Q: Which surface of the target does the binder cover?

A: The target is an HTH MarR-type domain-containing protein from Actinomycetes. The binder, a 72-residue minibinder with two helices, lies along a mostly helical surface that mixes small and nonpolar side chains with polar and charged ones. All structures and reported effects on binding come from computation, not experiment.

Q: These are the starting sequences.

Target: MNAVSRSVDIPPPRRGRRELVEDTGVRLGLHIKSAEQAMMAAKTEALRGFGLTVAQYAAMLSLYYVPEQSSAQLARAAAVTPQTMATVIAKLEQKRLVTRHPSSDHAKVLIASLTTEGEALLLRADKVARRIEQRMAESFTAKERQQLTEMLGRVTSLLRDDLIAE

Binder: SELERLLKFFENMLKDHEKVVAGFIEEFGDIAKSDGDSEAMIEIRAQLREKKEFGEFLRDIIDALRYEIANQ

The two are predicted to dock like this:
């Protein structure tokens, strides 16, 4: 659809401390960033008691669902770069929460799996992480959750150039 | 007031950001300080630098808001 019903003017940058404050405060990007930072802060605090970072937890959770993944596969699941994920996996292996071995399909590729200790720790940590998700979900009606998910998906699709093809 | 709401918004964001940075330093701080220039080390140092710069940005906005509120 054309943009007639959705014409919105975001002011160009303006000089002045007051203008900076006003314009920064109304932009959607800062609200999205604020929500993401709050979620990350909550997860960081909750996982500290288990000796896990958010990236470590995300990698372990992914390995629980799908064992035997490469660093590249895990990086996509945890929304970090492959270089960062390689570091995360090395630390998890040092803690004996994960093991690595050559892939049967691609002998030059190392794949990771949870150890018994890693699985046990993950399941305990996930109980706390799920409570964060539960609290967020409970602050909305079912309709509101559906709408929020759709609107965030629109932002994601727009910024990944999907709307250029309109 | 609107300025006071914005101040609280950014103060809360900074508080959350500081927790995220602390977690990043716990995970990668030793690697960021190590000798060497592997691809991972370079990437981690860049990420740490970006996080510190965002914290400085938030503090600058908070200072600007406090100034405006005090001189209202």
């Amino acid at each position: 659809m054309n943009a007639v019903s959705r014409s919105v003017d975001i002011p160009p940058p303006r000089r002045g401390r007051r203008e900076l404050v006003e314009d920064t405060g109304v932009r959607l990007g800062l609200h999205i960033k604020s929500a993401e930072q709050a979620m990350m802060a909550a997860k960081t605090e909750a996982l500290r008691g288990f000796g896990l970072t958010v990236a470590q937890y995300a990698a372990m959770l992914s390995l629980y669902y799908v064992p035997e993944q490469s660093s590249a596969q895990l990086a996509r699941a945890a929304a970090v770069t492959p270089q960062t994920m390689a570091t995360v996996i090395a630390k998890l292996e040092q803690k004996r929460l994960v093991t690595r071995h050559p892939s049967s399909d691609h002998a030059k590729v190392l794949i990771a799996s949870l150890t018994t200790e890693g699985e046990a720790l993950l399941l305990r940590a996930d109980k706390v992480a799920r409570r964060i998700e539960q609290r967020m979900a409970e602050s909305f009606t079912a309709k509101e959750r559906q709408q929020l998910t759709e609107m965030l998906g629109r932002v994601t699709s727009l910024l990944r150039d999907d709307l250029i093809a309109e | 007031s609107e300025l006071e709401r914005l101040l609280k918004f950014f103060e809360n964001m900074l508080k959350d950001h500081e927790k995220v940075v602390a977690g990043f330093i716990e995970e990668f701080g030793d690697i960021a300080k190590s000798d060497g220039d592997s691809e991972a080390m370079i990437e981690i140092r860049a990420q740490l630098r970006e996080k510190k710069e965002f914290g400085e940005f938030l503090r600058d906005i908070i200072d600007a808001l406090r100034y405006e509120i005090a001189n209202q």

Each mutant is compared with the parent sequence, the best design up to that point. In the binder's first helix, Leu6 touches the target's Val21, and Phe28 rests against its Thr84, Thr87 and Val88. Is binding lower or higher after mutating leucine 6 to valine and phenylalanine 28 to histidine?

A: Neither; predicted binding is essentially the same, and the parent stays. The mutant's placement on the target is uncertain, so its contacts offer no explanation, and the two mutations cannot be judged separately.

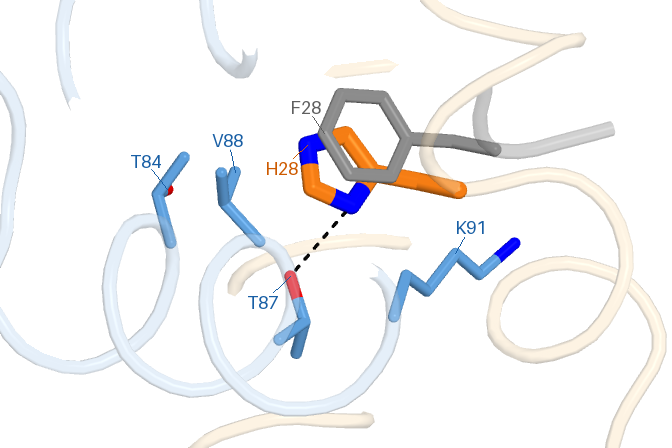
Phenylalanine 28 to histidine, with the old side chain gray, the new one orange, and the target's Thr84, Thr87, Val88 and Lys91 blue. Throughout, dashed lines are the polar contacts of just the one model drawn; a bond that most other predictions lack is treated as absent in the text.

Q: Glu27, in the binder's first helix, hydrogen bonds to the target's Thr53 and Gln56 and has a backbone hydrogen bond with Lys91. What would you anticipate from glutamate 27 to methionine?

A: A predicted decline. This complex cannot be modelled reliably either, but methionine lacks the carboxylate that accepts hydrogen bonds, which may be the cost.

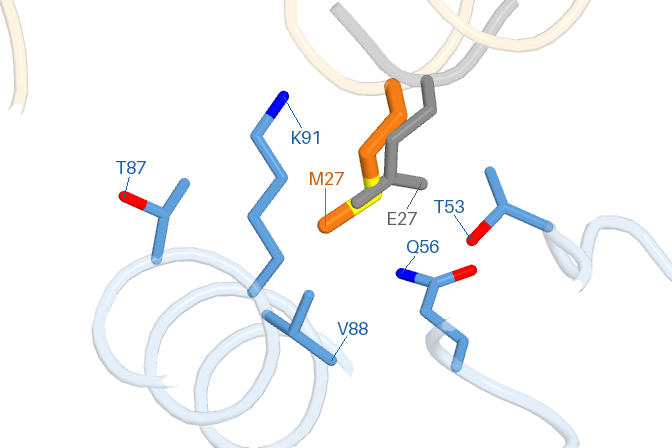
Glutamate 27 to methionine, near the target's Thr53, Gln56 and Lys91.

Q: Earlier in that helix, Met13 touches the target's Ser34. Could methionine 13 to phenylalanine boost binding?

A: Yes, binding is predicted to rise, and this becomes the parent sequence. The ring reaches the target's Leu30, Lys33, Ser34 and Gln37. A broad, rigid side chain probably covers this stretch of helix better, outweighing a lost hydrogen bond between the binder's Gln47 and the target's Thr84.

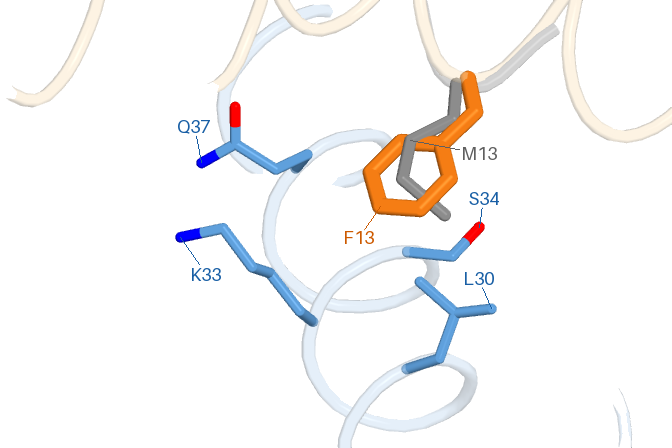
Methionine 13 to phenylalanine, against the target's Leu30, Lys33, Ser34 and Gln37.

Q: In this parent, Glu27 hydrogen bonds to the target's Thr53, touches Gln56 and keeps its backbone bond with Lys91. How does glutamate 27 to phenylalanine affect recognition?

A: Recognition suffers in the prediction. The ring touches the target's Thr53, Gln56, Thr87, Val88 and Lys91, but the hydrogen bonds disappear, and the binder's Phe28 leaves Val88. Wider contact apparently cannot replace the polar bonds.

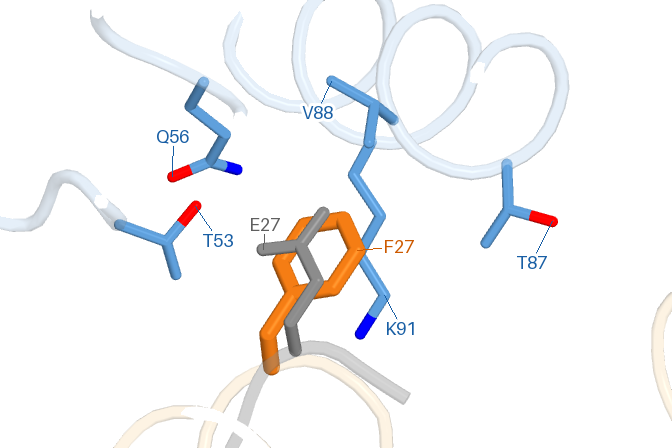
Glutamate 27 to phenylalanine, among the target's Thr53, Gln56, Thr87, Val88 and Lys91.

Q: Starting from that same glutamate, assess whether glutamate 27 to tryptophan gains or loses affinity.

A: It is predicted to lose affinity. Tryptophan meets the target's Thr53, Thr84 and Val88 without hydrogen bonding, while the binder's Phe28 loses Thr87 and Val88. The large ring may compete with its neighbor for room.

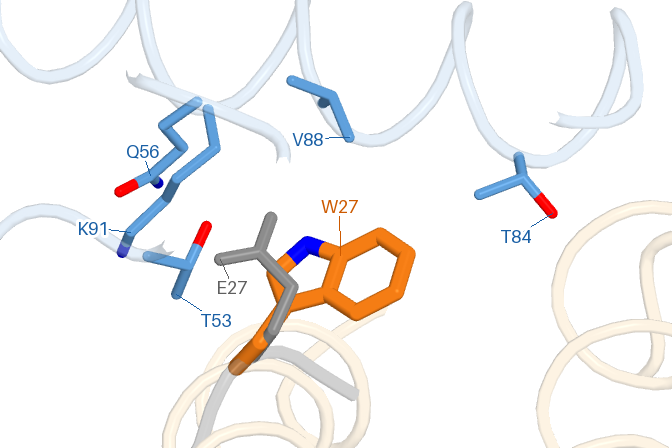
Glutamate 27 to tryptophan, near the target's Thr53, Thr84 and Val88.

Q: Asp16, midway along the binder's first helix, lies against the target's Gln37, Ala38 and Ala41. Is binding lower or higher after aspartate 16 to valine?

A: Lower, by prediction. Valine keeps Gln37 and Ala38 but misses Ala41. Some contacts form elsewhere, but the binder's Glu27 and Asp30 both lose their bonds to the target's Lys91. A side chain branched next to the backbone may sit poorly here and shift the helix.

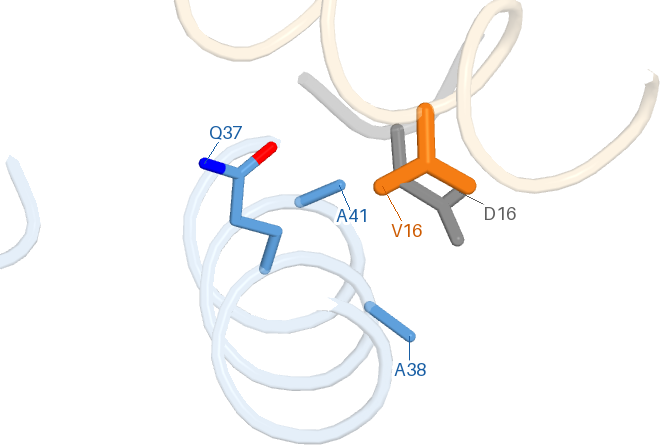
Aspartate 16 to valine, facing the target's Gln37, Ala38 and Ala41.

Q: In the same helix, Phe9 touches the target's Ser34, and Lys19 touches Ala41. What would you anticipate from phenylalanine 9 to aspartate together with lysine 19 to isoleucine?

A: A large predicted improvement, and both mutations enter the parent sequence. Asp9 has no lasting contact with the target, while Ile19 covers its Ala41, Thr44 and Glu45. The binder's second helix also gains contacts, Ala40 with the target's Gln83 and Ile61 with Leu20, although Phe28 loses Thr87. Isoleucine plausibly suits the methyl groups of alanine and threonine, but neither mutation appears alone, so the credit belongs to the pair.

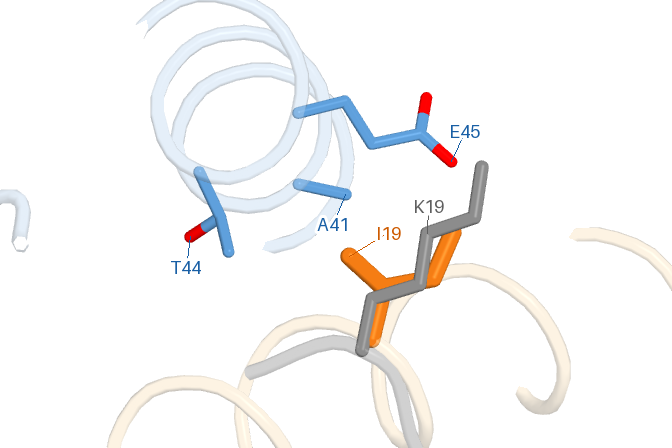
Lysine 19 to isoleucine, beside the target's Ala41, Thr44 and Glu45.

Q: Asp16 still meets the target's Gln37, Ala38 and Ala41, and Phe28 now touches Thr84 and Val88. Could aspartate 16 to threonine with phenylalanine 28 to asparagine boost binding?

A: No, predicted binding falls sharply. Thr16 keeps the same neighbors, but Asn28 only grazes the target's Thr87, and the salt bridge from the binder's Asp30 to Lys91 disappears. Losing the ring's coverage could matter, as could branching at position 16; the pair does not separate them.

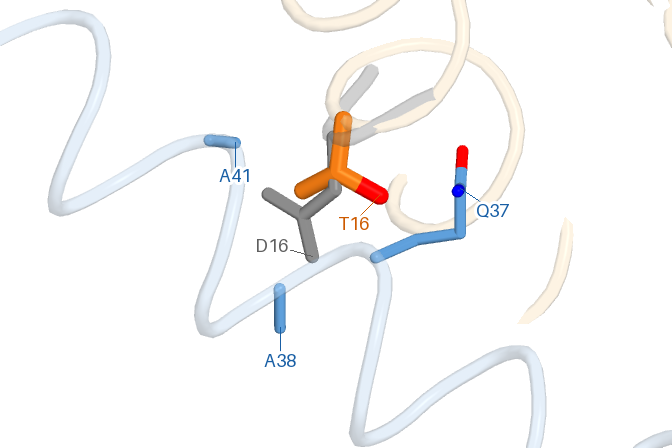
Aspartate 16 to threonine, facing the target's Gln37, Ala38 and Ala41.

Q: Glu27 here hydrogen bonds to the target's Thr53 and Gln56 and, through the backbone, Lys91. What does glutamate 27 to leucine do to recognition?

A: Predicted recognition suffers badly. Leucine touches Gln56 and Lys91 but forms no hydrogen bonds, and the binder's neighboring Glu26 loses its salt bridge to the target's Arg48. This site seems to need polar partners more than nonpolar surface.

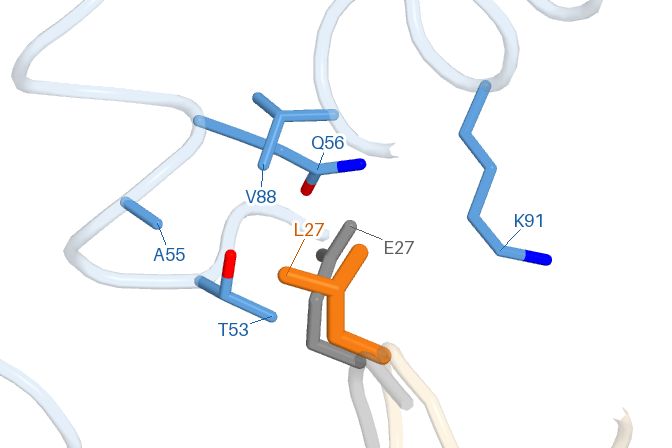
Glutamate 27 to leucine, near the target's Thr53, Gln56 and Lys91.

Q: Returning to Asp16, against the target's Gln37, Ala38 and Ala41, is aspartate 16 to glutamine likely to gain or lose affinity?

A: It is expected to lose affinity. Glutamine keeps both alanines but no longer touches Gln37. The longer side chain may fit less neatly where the helices run close together.

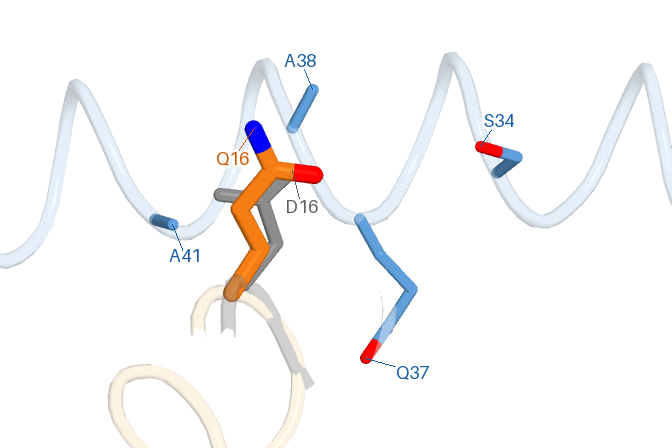
Aspartate 16 to glutamine, near the target's Ser34, Gln37, Ala38 and Ala41.

Q: In the binder's second helix, Ile61 touches the target's Leu20 and Thr24. Is binding lower or higher after isoleucine 61 to threonine?

A: Neither; computed binding is essentially the same, so isoleucine stays. Threonine keeps only Thr24, while the binder's Leu6 and Phe57 pick up the target's Gly25 and Thr24, respectively, perhaps making up the difference.

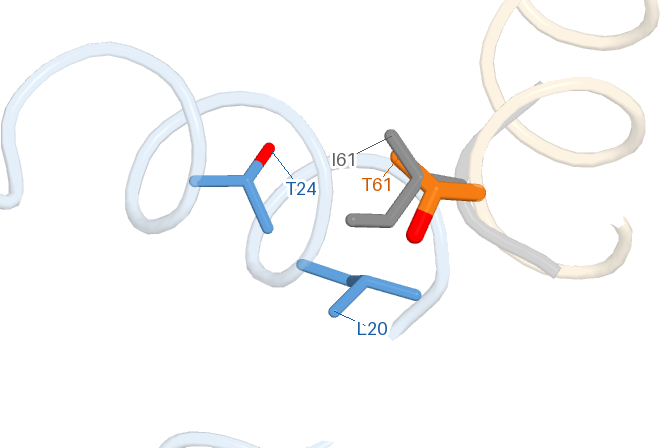
Isoleucine 61 to threonine, beside the target's Leu20 and Thr24.

Q: The binder's Phe13 now lies against the target's Lys33, Ser34 and Gln37. What would you anticipate from phenylalanine 13 to tyrosine?

A: A steep predicted decline. Tyrosine touches the same residues, and the binder's Ala40 loses the target's Gln83, which hardly explains so large a drop. One possibility is that the added hydroxyl is buried without a hydrogen-bond partner.

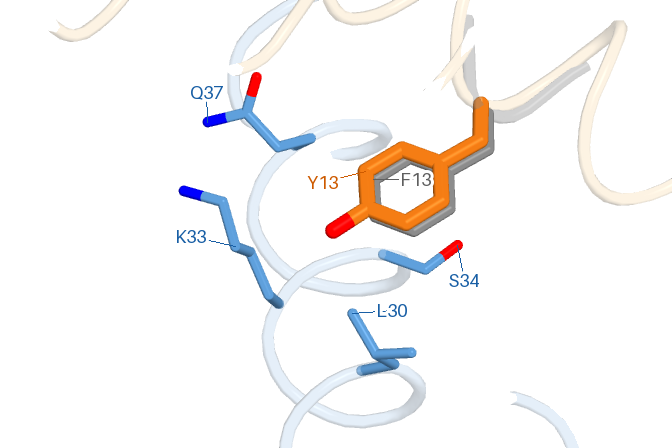
Phenylalanine 13 to tyrosine, near the target's Leu30, Lys33, Ser34 and Gln37.

Q: With Glu27 bonded to the target's Thr53, Gln56 and Lys91, could glutamate 27 to tryptophan boost binding in the present parent?

A: No, it is predicted to weaken binding greatly. Tryptophan again trades the hydrogen bonds for contact with Thr53, Thr84 and Val88, and the binder's Phe28 again loses Val88. The mutations at positions 9 and 19 apparently do nothing to accommodate it.

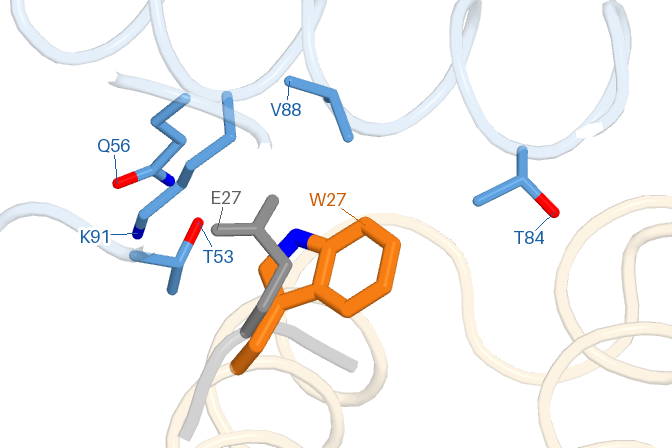
Glutamate 27 to tryptophan, among the target's Thr53, Gln56, Thr84, Val88 and Lys91.

Q: How does aspartate 16 to glutamate affect recognition, given that the aspartate touches the target's Gln37, Ala38 and Ala41?

A: Modelled recognition suffers. Like glutamine, glutamate keeps the alanines and loses Gln37, and the binder's Glu43 also leaves the target's Thr81. Since the charge is unchanged, aspartate's compact shape probably matters.

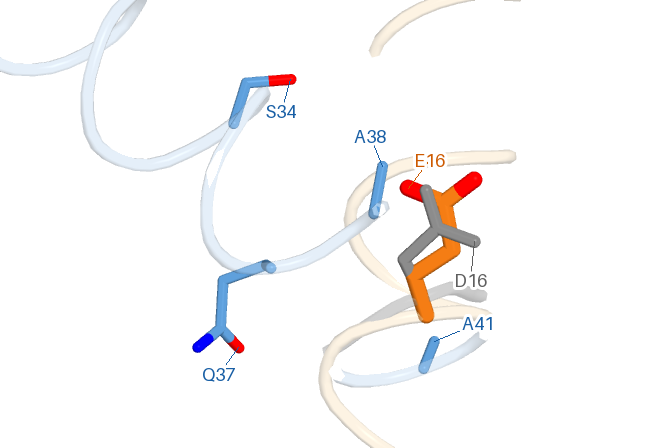
Aspartate 16 to glutamate, near the target's Ser34, Gln37, Ala38 and Ala41.

Q: Leu6, near the start of the binder, has no persistent target contact in this parent. Assess whether leucine 6 to arginine gains or loses affinity.

A: It is predicted to gain affinity and becomes the parent sequence. Arginine lies against the target's Val21 and hydrogen bonds to that residue's backbone and to Thr24. Its length and polar tip probably let it reach partners that leucine cannot use.

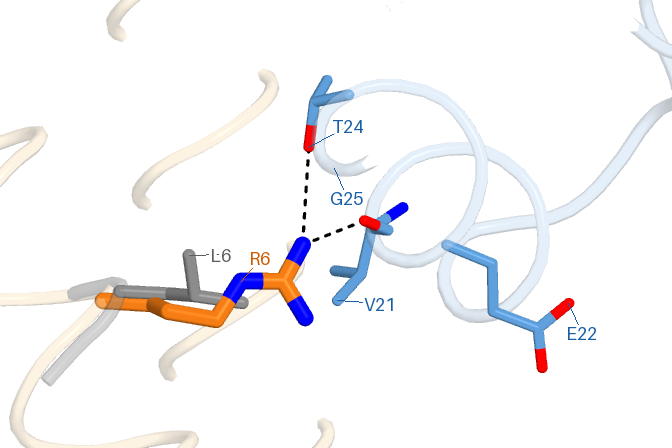
Leucine 6 to arginine, near the target's Val21, Glu22, Thr24 and Gly25.

Q: Lys52, in the binder's second helix, does not consistently touch the target. Is binding lower or higher after lysine 52 to arginine?

A: Neither; the prediction is essentially unchanged, and lysine stays. Arginine finds no regular partner on the target either, so exchanging one positive side chain for another presumably leaves the interface alone.

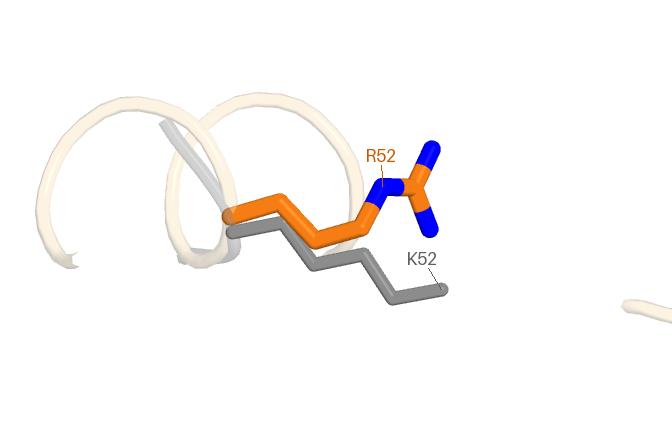
Lysine 52 to arginine, with no target residue close enough to be drawn.

Q: Further along that helix, Leu65 touches the target's Val21. What would you anticipate from leucine 65 to valine?

A: Essentially no predicted change, so leucine stays. Valine still reaches Val21, and the binder's Phe10 gains contact with the target's Thr24. Either nonpolar side chain seems adequate.

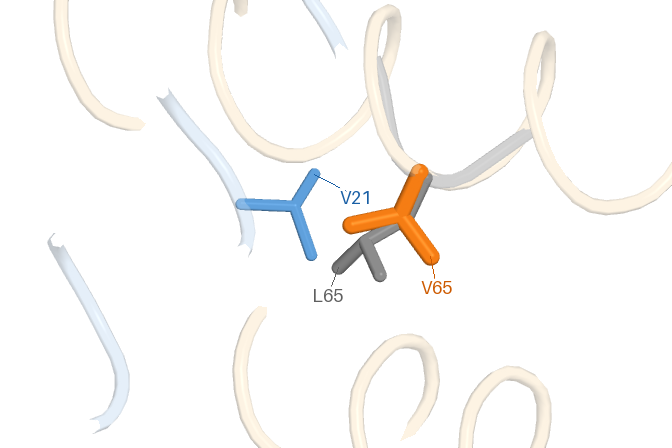
Leucine 65 to valine, beside the target's Val21.

Q: The binder's Phe28 rests on the target's Thr84 and Val88. Could phenylalanine 28 to tyrosine boost binding?

A: Yes, predicted binding improves, and the mutation is kept. Tyrosine touches the same residues with no new hydrogen bond evident, so the contacts leave the gain unexplained. The hydroxyl may simply be better accommodated here than at position 13.

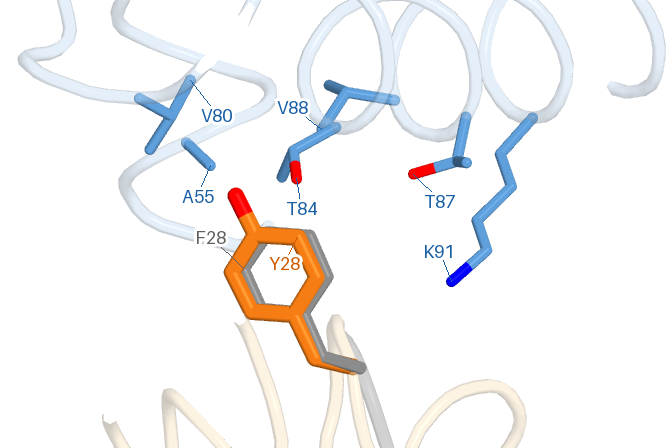
Phenylalanine 28 to tyrosine, near the target's Thr84, Thr87, Val88 and Lys91.

Q: Which design is best overall?

A: That last mutant, which carries Arg6, Asp9, Phe13, Ile19 and Tyr28. Its interface is modelled with confidence, and it is predicted to bind far better than the starting design.

Final sequence: SELERRLKDFENFLKDHEIVVAGFIEEYGDIAKSDGDSEAMIEIRAQLREKKEFGEFLRDIIDALRYEIANQ

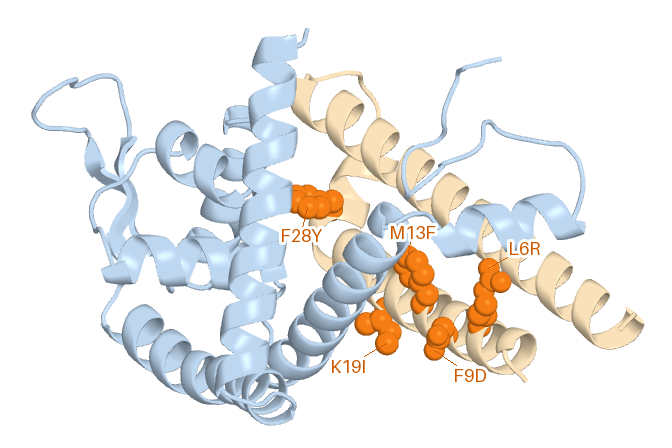
The whole final complex, with the target pale blue, the binder pale orange and the side chains that differ from the start as orange spheres.

Q: What does this target want from a binder?

A: The predictions favor a first helix that combines close nonpolar contact with well-placed polar groups. They favor arginine at binder position 6, bonding to the backbone of the target's Val21; phenylalanine at 13, across Leu30 to Gln37; and compact aspartate at 16, facing Gln37, Ala38 and Ala41. Isoleucine at 19, over Ala41 and Thr44, is favored together with aspartate at 9. Position 27 calls for glutamate, bonding to Thr53, Gln56 and Lys91, and position 28 does best with tyrosine over Thr84 and Val88.

Around these, the binder's Glu26 and Asp30 form salt bridges with the target's Arg48 and Lys91, and its Glu39, Ala40 and Glu43 hydrogen bond to the region from Thr81 to Thr84, though none is mutated here. Binder positions 52, 61 and 65 tolerate the modest changes tried. The predictions argue against nonpolar or aromatic side chains at 27, longer or branched ones at 16, and tyrosine at 13, even when the replacement touches as much of the target as before.